Side-chain changes in a minibinder designed against a Rhodospirillales exo-alpha-sialidase

The target is an exo-alpha-sialidase from Rhodospirillales, or possibly one domain of that protein. The site is made largely of strands, which carry target L5, D7, G8, F9, H30, F85 and R87, and is bordered by loops carrying T2, D17, Q18, G31 and P83. All structures and binding outcomes here come from computational prediction, and none has been measured experimentally.

Target sequence: MTIALVDGFFTEAGSSDQVSLKDRFNLSLHGNFTATVVLQRSFDRGVTWHAVEALTAPIQTTGDEPEAYVNYRLSCTSYTAGPVFYRLSQ

Starting binder sequence: SEEEEEEEEEGESLEEMLKSLAELLPELEEILPYGGEDLRNLVRSIRKILNADTSGWSEEFLRDFRRLIRRARRRARRFIRAYRARLAQ

The predicted pose of the binder on its target:
Amino acid sequence: MTIALVDGFFTEAGSSDQVSLKDRFNLSLHGNFTATVVLQRSFDRGVTWHAVEALTAPIQTTGDEPEAYVNYRLSCTSYTAGPVFYRLSQ
Amino acid sequence: SEEEEEEEEEGESLEEMLKSLAELLPELEEILPYGGEDLRNLVRSIRKILNADTSGWSEEFLRDFRRLIRRARRRARRFIRAYRARLAQ
Repeated sequence: MTIALVDGFFTEAGSSDQVSLKDRFNLSLHGNFTATVVLQRSFDRGVTWHAVEALTAPIQTTGDEPEAYVNYRLSCTSYTAGPVFYRLSQ
Repeated sequence: SEEEEEEEEEGESLEEMLKSLAELLPELEEILPYGGEDLRNLVRSIRKILNADTSGWSEEFLRDFRRLIRRARRRARRFIRAYRARLAQ
């Protein structure tokens, strides 16, 4: 069985790998950081990206994506201190 | 699951984990021109891991970091096995 999983860390501005998520999924940001991380999604396989939510603190939460073949990623748009550990999965 | 090839190597130090990951990189780079986006992402991930300055990181952060290394090794070994299997033809 294959699960959808993107994990990693930020030590500077940049973006995570993208992952296709459908229905309920997990989002985790962990660390003691000063940074802005934006959850983004794409309807065109990663060509254009739309902000879903900006996150500036550790969080453990879920999202819900009703449409198939929607890609998600995390984008660190500003970074002062970290690291920021992240996970998107289902 | 992604646990198939990465068995826990009990007692493995962070230094040993990084060394074993670094030893996989040359072969990944050899197959990189023929690979897809997933391989490019993995190589980028491995390079970031190997270049990280972990001085001052808490044990909790180092635990998370070790988990990332283990997953990267599993993925790397999977790509290498698939490539070698194709060459054996």

The 89-residue binder meets the site with helix 3, helix 4 and the loop between them. Each round makes one mutation in the running best, initially the starting design, and is judged against it.

Round 1 makes N41K in helix 3, and the variant is predicted to bind much more weakly. The asparagine lies against target D17. The lysine keeps that contact and adds a hydrogen bond to the backbone of target Q18, while binder L68 loses touch with target F9. The local contacts do not explain the result, though the longer side chain may disturb packing elsewhere.

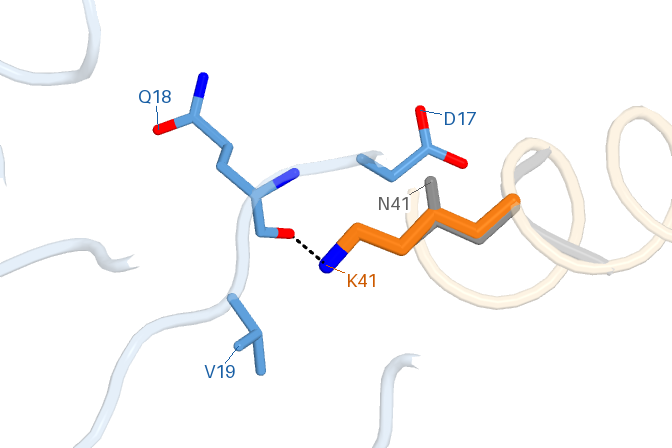
N41K near target D17, Q18 and V19, with the old binder laid onto the new pose; the old side chain is gray, the new one orange and target residues blue. Each close-up shows one of several predicted models, with close polar atoms joined by dashes; the text follows the consensus of the predictions, so the two can differ.

Round 2 tests R67H in helix 4, which is predicted to be deleterious. Neither arginine nor histidine makes a lasting contact with the target, so the interface offers no explanation. Histidine is the poorer helix former and is mostly uncharged, and either property could matter indirectly.

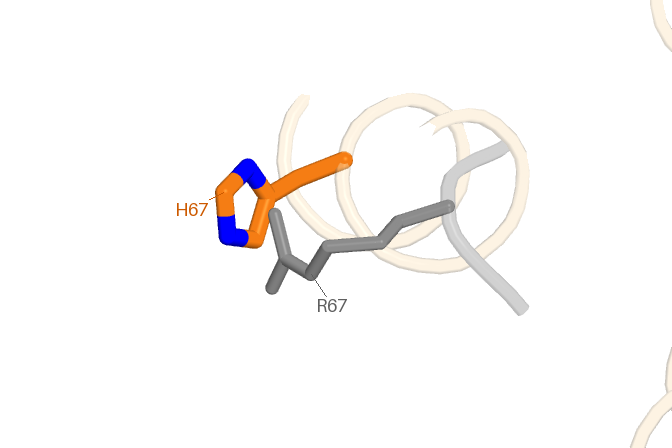
R67H, with no target residue close enough to be drawn.

In round 3, L68F in helix 4 gives a far poorer predicted binder. The leucine rests on target D7, G8, F9 and F85, and the phenylalanine touches the same residues. Binder R71 now also comes close to the like charge of target R87. A rigid, larger ring may fit this surface less well, even though it remains hydrophobic.

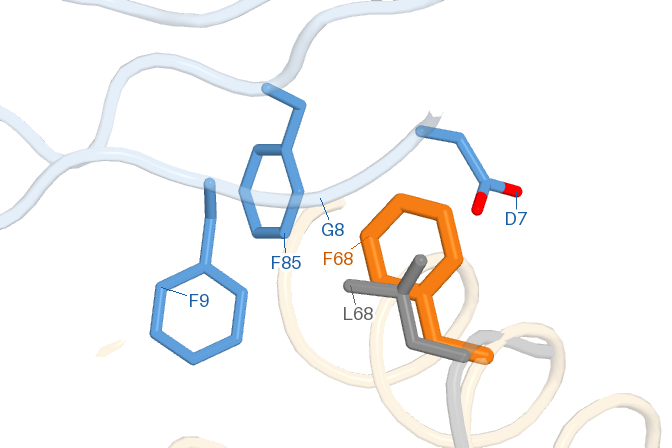
L68F beside target D7, G8, F9 and F85.

Round 4 introduces W57M in the loop between helices 3 and 4, and predicted binding is much weaker. The tryptophan covers target F9, P83 and F85. With methionine, the binder cannot be placed on the target with confidence. A thin, flexible chain probably cannot replace the broad indole surface against these rings.

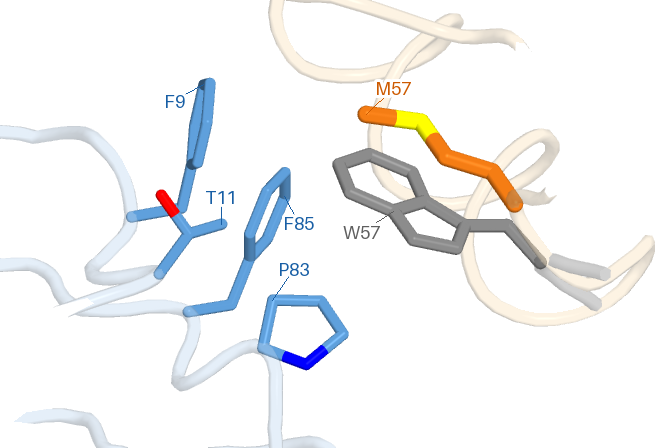
W57M with target F9, T11, P83 and F85.

Round 5 makes K48R in helix 3, which scores far below the running best. The lysine lies along target F9 and hydrogen-bonds to its backbone. Arginine keeps the charge but only grazes target F9, D17 and Y86. The position thus seems to depend on the reach and shape of lysine as well as any charge effect.

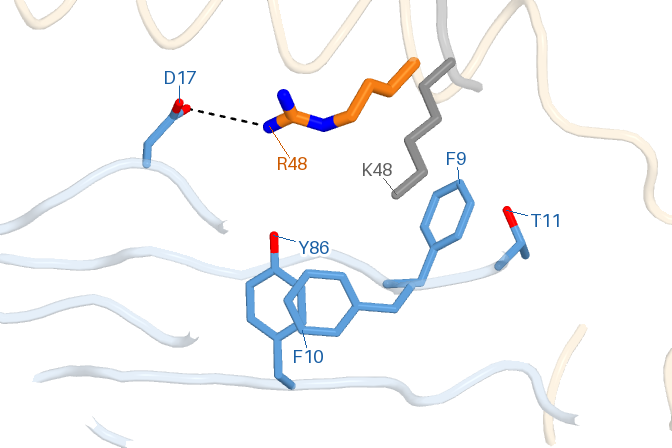
K48R near target F9, F10, T11, D17 and Y86.

The mutation in round 6 is A52F, in the connecting loop, and it is predicted to be strongly deleterious. The alanine methyl group sits against target F9, whereas the phenylalanine variant has no reliable binding arrangement. The likely reason is that there is too little room for a ring.

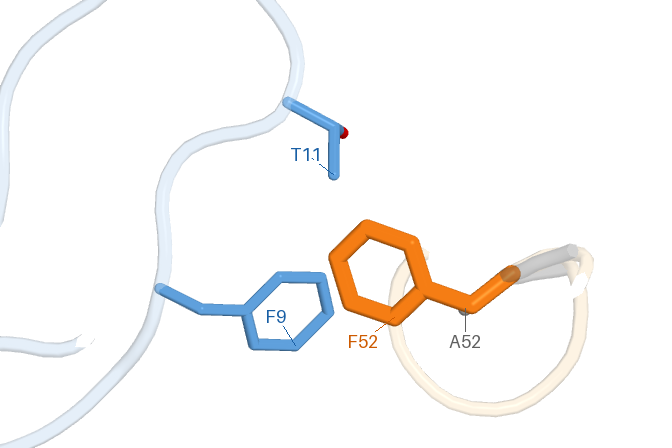
A52F near target F9 and T11, with the variant laid onto the earlier design's pose.

Round 7 tests F65A in helix 4, and the result is a much poorer predicted binder. The phenylalanine contacts target F9 and F85, while alanine only brushes F85. Binder E60 also loses its hydrogen bond and packing with target H30. Removing the ring probably leaves a gap over the target's aromatic pair.

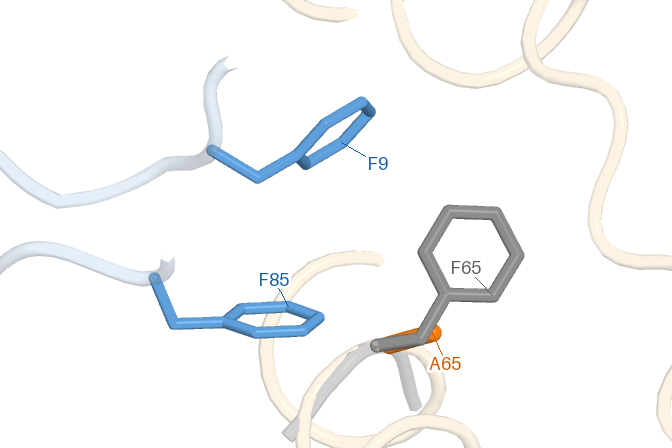
F65A with target F9 and F85.

Round 8 makes L68R in helix 4, which is predicted to bind far more weakly. The leucine's contacts with target D7, G8, F9 and F85 give way to an uncertain placement of the binder. Although target D7 offers an opposite charge, a long, charged side chain seems ill suited to a spot flanked by phenylalanines.

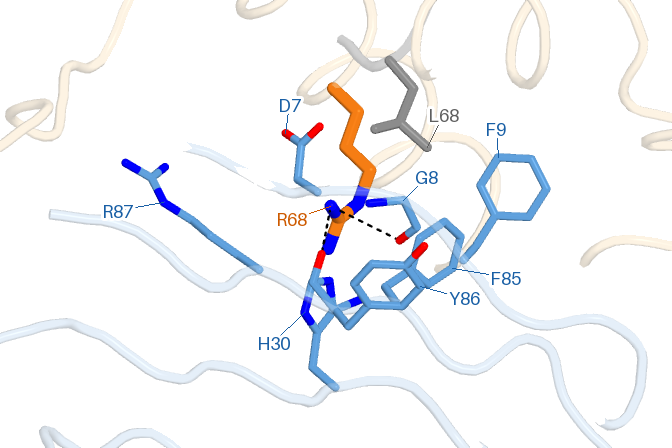
L68R among target D7, G8, F9, H30, F85, Y86 and R87.

Round 9 makes L68E at the same position, and it too scores far below the running best. Again no dependable complex is predicted. Glutamate would bring a carboxylate close to target D7 and onto the rings that leucine covers. Together, the substitutions at binder position 68 suggest a need for both nonpolar character and a leucine-like shape.

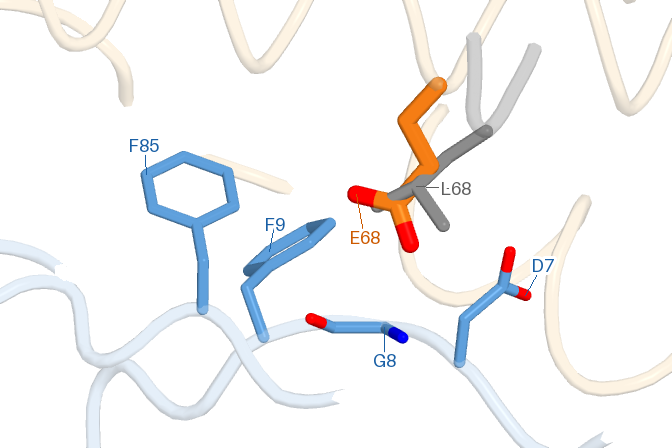
L68E beside target D7, G8, F9 and F85.

Round 10 introduces F61V in helix 4, which is predicted to bind more tightly and becomes the running best. The phenylalanine touches target G31, P83 and F85, and valine keeps P83 and F85. In helix 3, binder N41 gains a hydrogen bond to the backbone of target Q18, and binder R44 comes to rest on target D17. Meanwhile binder W57 leaves target F85, binder E60 loses its contacts with target H30, and binder R71 approaches the like-charged target R87. The smaller side chain may let the binder settle so that helix 3 engages better, outweighing these apparent costs.

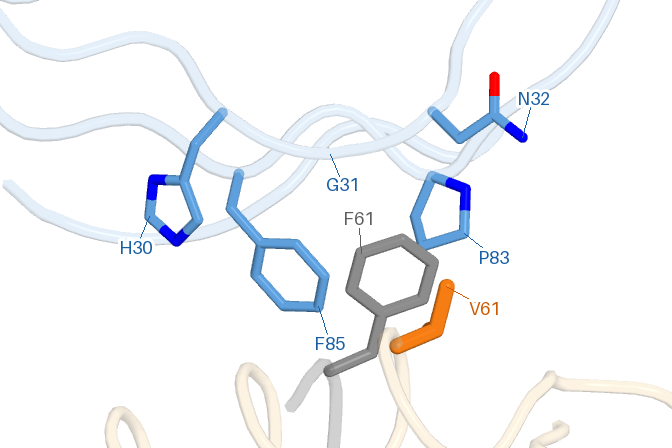
F61V with target H30, G31, N32, P83 and F85.

Round 11 tests E2D in helix 1, which is predicted to be neutral, so the running best is unchanged. Neither residue has a persistent contact with the target. Shortening an acidic side chain near the binder's N terminus keeps its charge and apparently matters little.

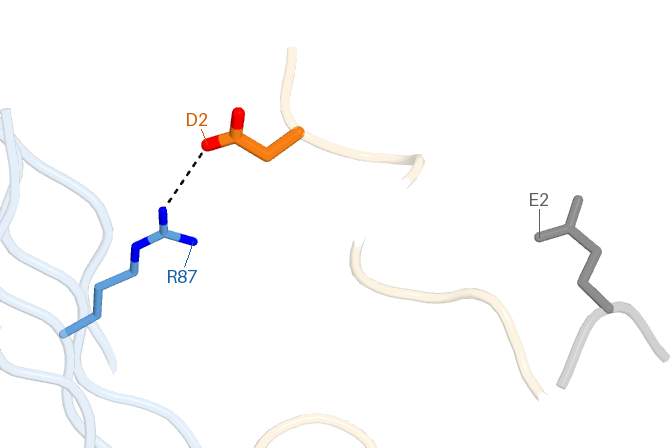
E2D and target R87, with the old binder laid onto the new pose.

Round 12 makes the loop mutation W57M, now alongside V61, and it is predicted to be strongly deleterious. In this background the tryptophan contacts target F9 and P83, whereas methionine scarcely reaches P83. The hydrogen bond from binder N41 to target Q18 also disappears. The agreement with round 4 suggests that the indole helps seat the binder whichever residue occupies position 61.

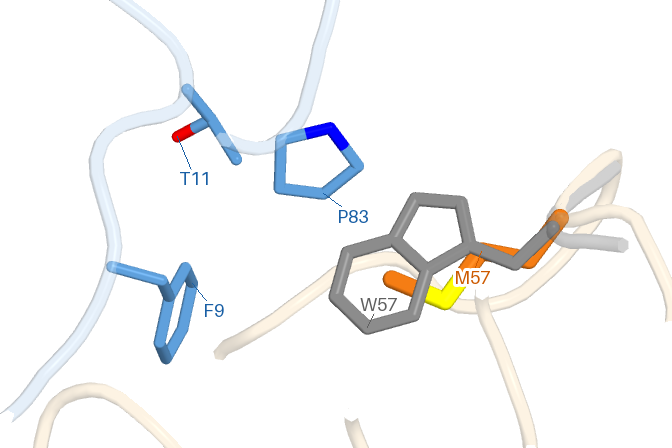
W57M with target F9, T11 and P83.

In round 13, A52L in the same loop gives a far poorer predicted binder. Leucine touches target F9, as alanine does, but binder F65 loses its own contact with F9 and binder R75 loses a salt bridge to target D7. As with phenylalanine here, the extra bulk probably does not fit, and it may hold helix 4 away from the target.

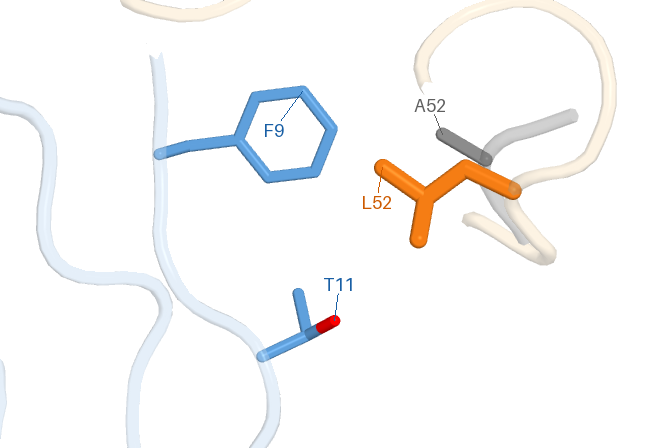
A52L beside target F9 and T11.

Round 14 makes K48G in helix 3, and predicted binding is much weaker. The lysine's packing and backbone hydrogen bond with target F9 are gone. The binder adopts a different pose, in which the glycine only skims target N32 and F85. Glycine can also destabilize a helix, but the arginine result supports the view that lysine's grip on F9 matters.

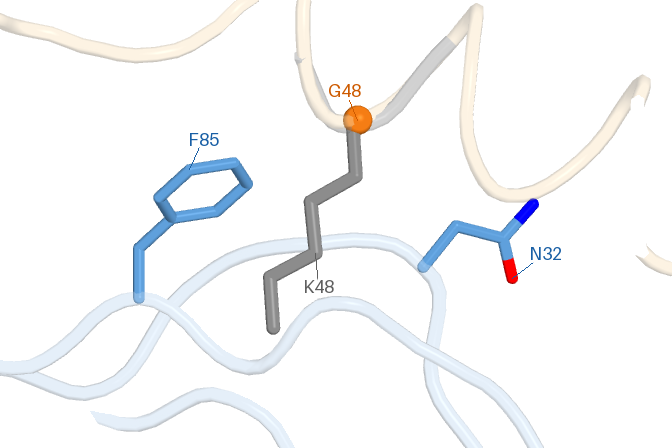
K48G near target N32 and F85, with the old binder laid onto the new pose.

Round 15 introduces D64N in helix 4, which is predicted to be beneficial and is carried forward with F61V. The aspartate lies against target H30 and F85, and the asparagine against F85 alone. Binder R75 also gives up its salt bridge to target D7, so added contacts do not account for the gain. A neutral amide of the same size may be less costly than a carboxylate to shield from water against an aromatic ring.

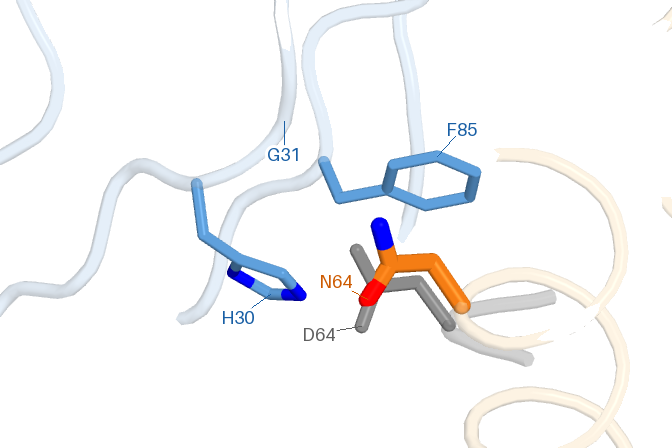
D64N with target H30, G31 and F85.

Round 16 tests E2D in helix 1 on the new running best, and the variant scores about level with it. As before, neither acidic residue engages the target steadily, and the mutation is not retained.

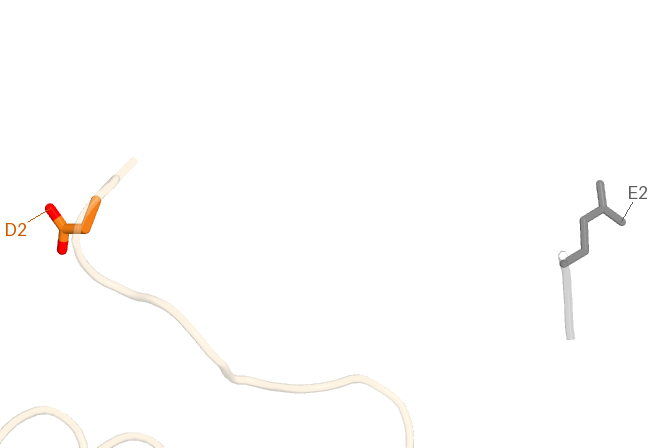
E2D with the old binder laid onto the new pose and no target residue close enough to be drawn.

Round 17 makes D38L in helix 3, which leaves predicted binding essentially unchanged and is not kept. The aspartate touches target T2, while the leucine touches target L5. The new hydrophobic pairing brings no evident advantage, perhaps because this edge of the interface stays exposed to water.

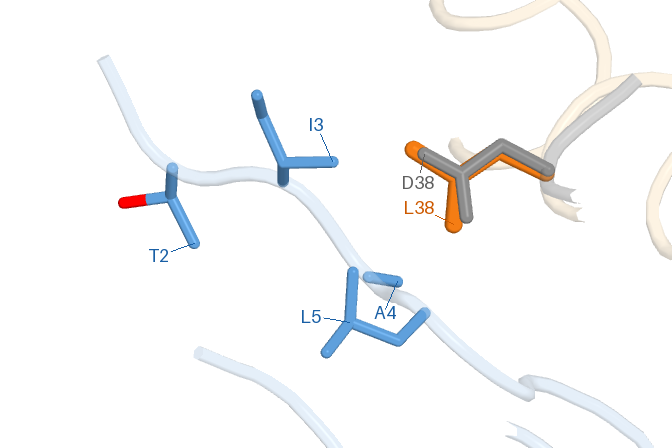
D38L near target T2, I3, A4 and L5.

Round 18 makes F65Q in helix 4, and the variant is predicted to bind more weakly. Glutamine keeps the phenylalanine's contact with target F9 but not that with F85. Binder R71 gains contact with target L5, while binder S45 loses a hydrogen bond to the backbone of target D7. Like alanine, glutamine fails to span the two target rings, which is the probable cost.

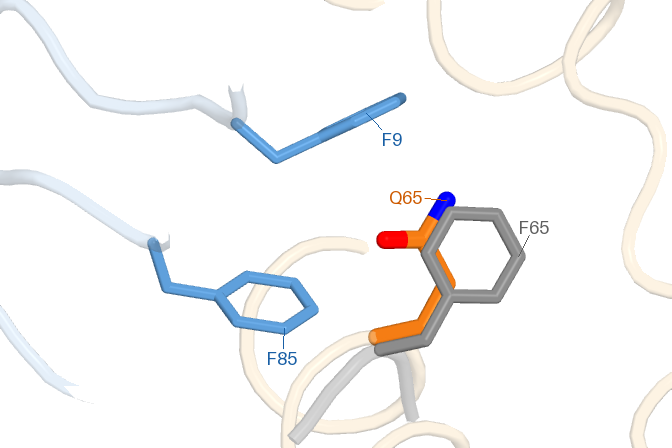
F65Q with target F9 and F85.

The best design overall carries F61V and D64N. It scores far above the starting design, and its interface is predicted with confidence.

Final binder sequence: SEEEEEEEEEGESLEEMLKSLAELLPELEEILPYGGEDLRNLVRSIRKILNADTSGWSEEVLRNFRRLIRRARRRARRFIRAYRARLAQ

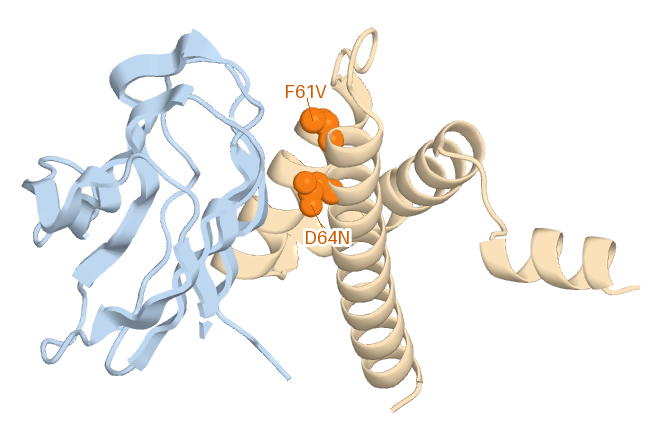
The whole final complex, with the target pale blue, the binder pale orange and the side chains that differ from the start as orange spheres.

The predictions favor a binder that closely covers target F9, F85 and P83. Binder L68 and F65 each reach both target phenylalanines, with leucine preferred at position 68 and an aromatic ring at 65. In the binder's loop, the broad ring of W57 suits target P83, and the small A52 suits target F9. Binder K48 supplies both packing and a backbone hydrogen bond at F9. Beside target F85, the predictions favor a compact hydrophobic residue at binder position 61 and a neutral amide at 64.

Polar contacts surround this core in the final model. Binder E37, N41 and S45 hydrogen-bond to the backbone of target S20, Q18 and D7, respectively, and binder R44 and R71 form salt bridges with target D17 and D7. Of these binder residues, only N41 is tested by mutation. Binder positions 2 and 38 tolerate the substitutions tried.

The predictions disfavor added bulk at binder position 52, charge or an aromatic ring at 68, loss of the rings at 57 and 65, and replacement of K48, even by arginine. They also disfavor lysine at 41 and histidine at 67, for less clear reasons. Overall, fit around the target's aromatic patch appears to matter more to predicted binding than simply adding contacts or hydrophobic bulk.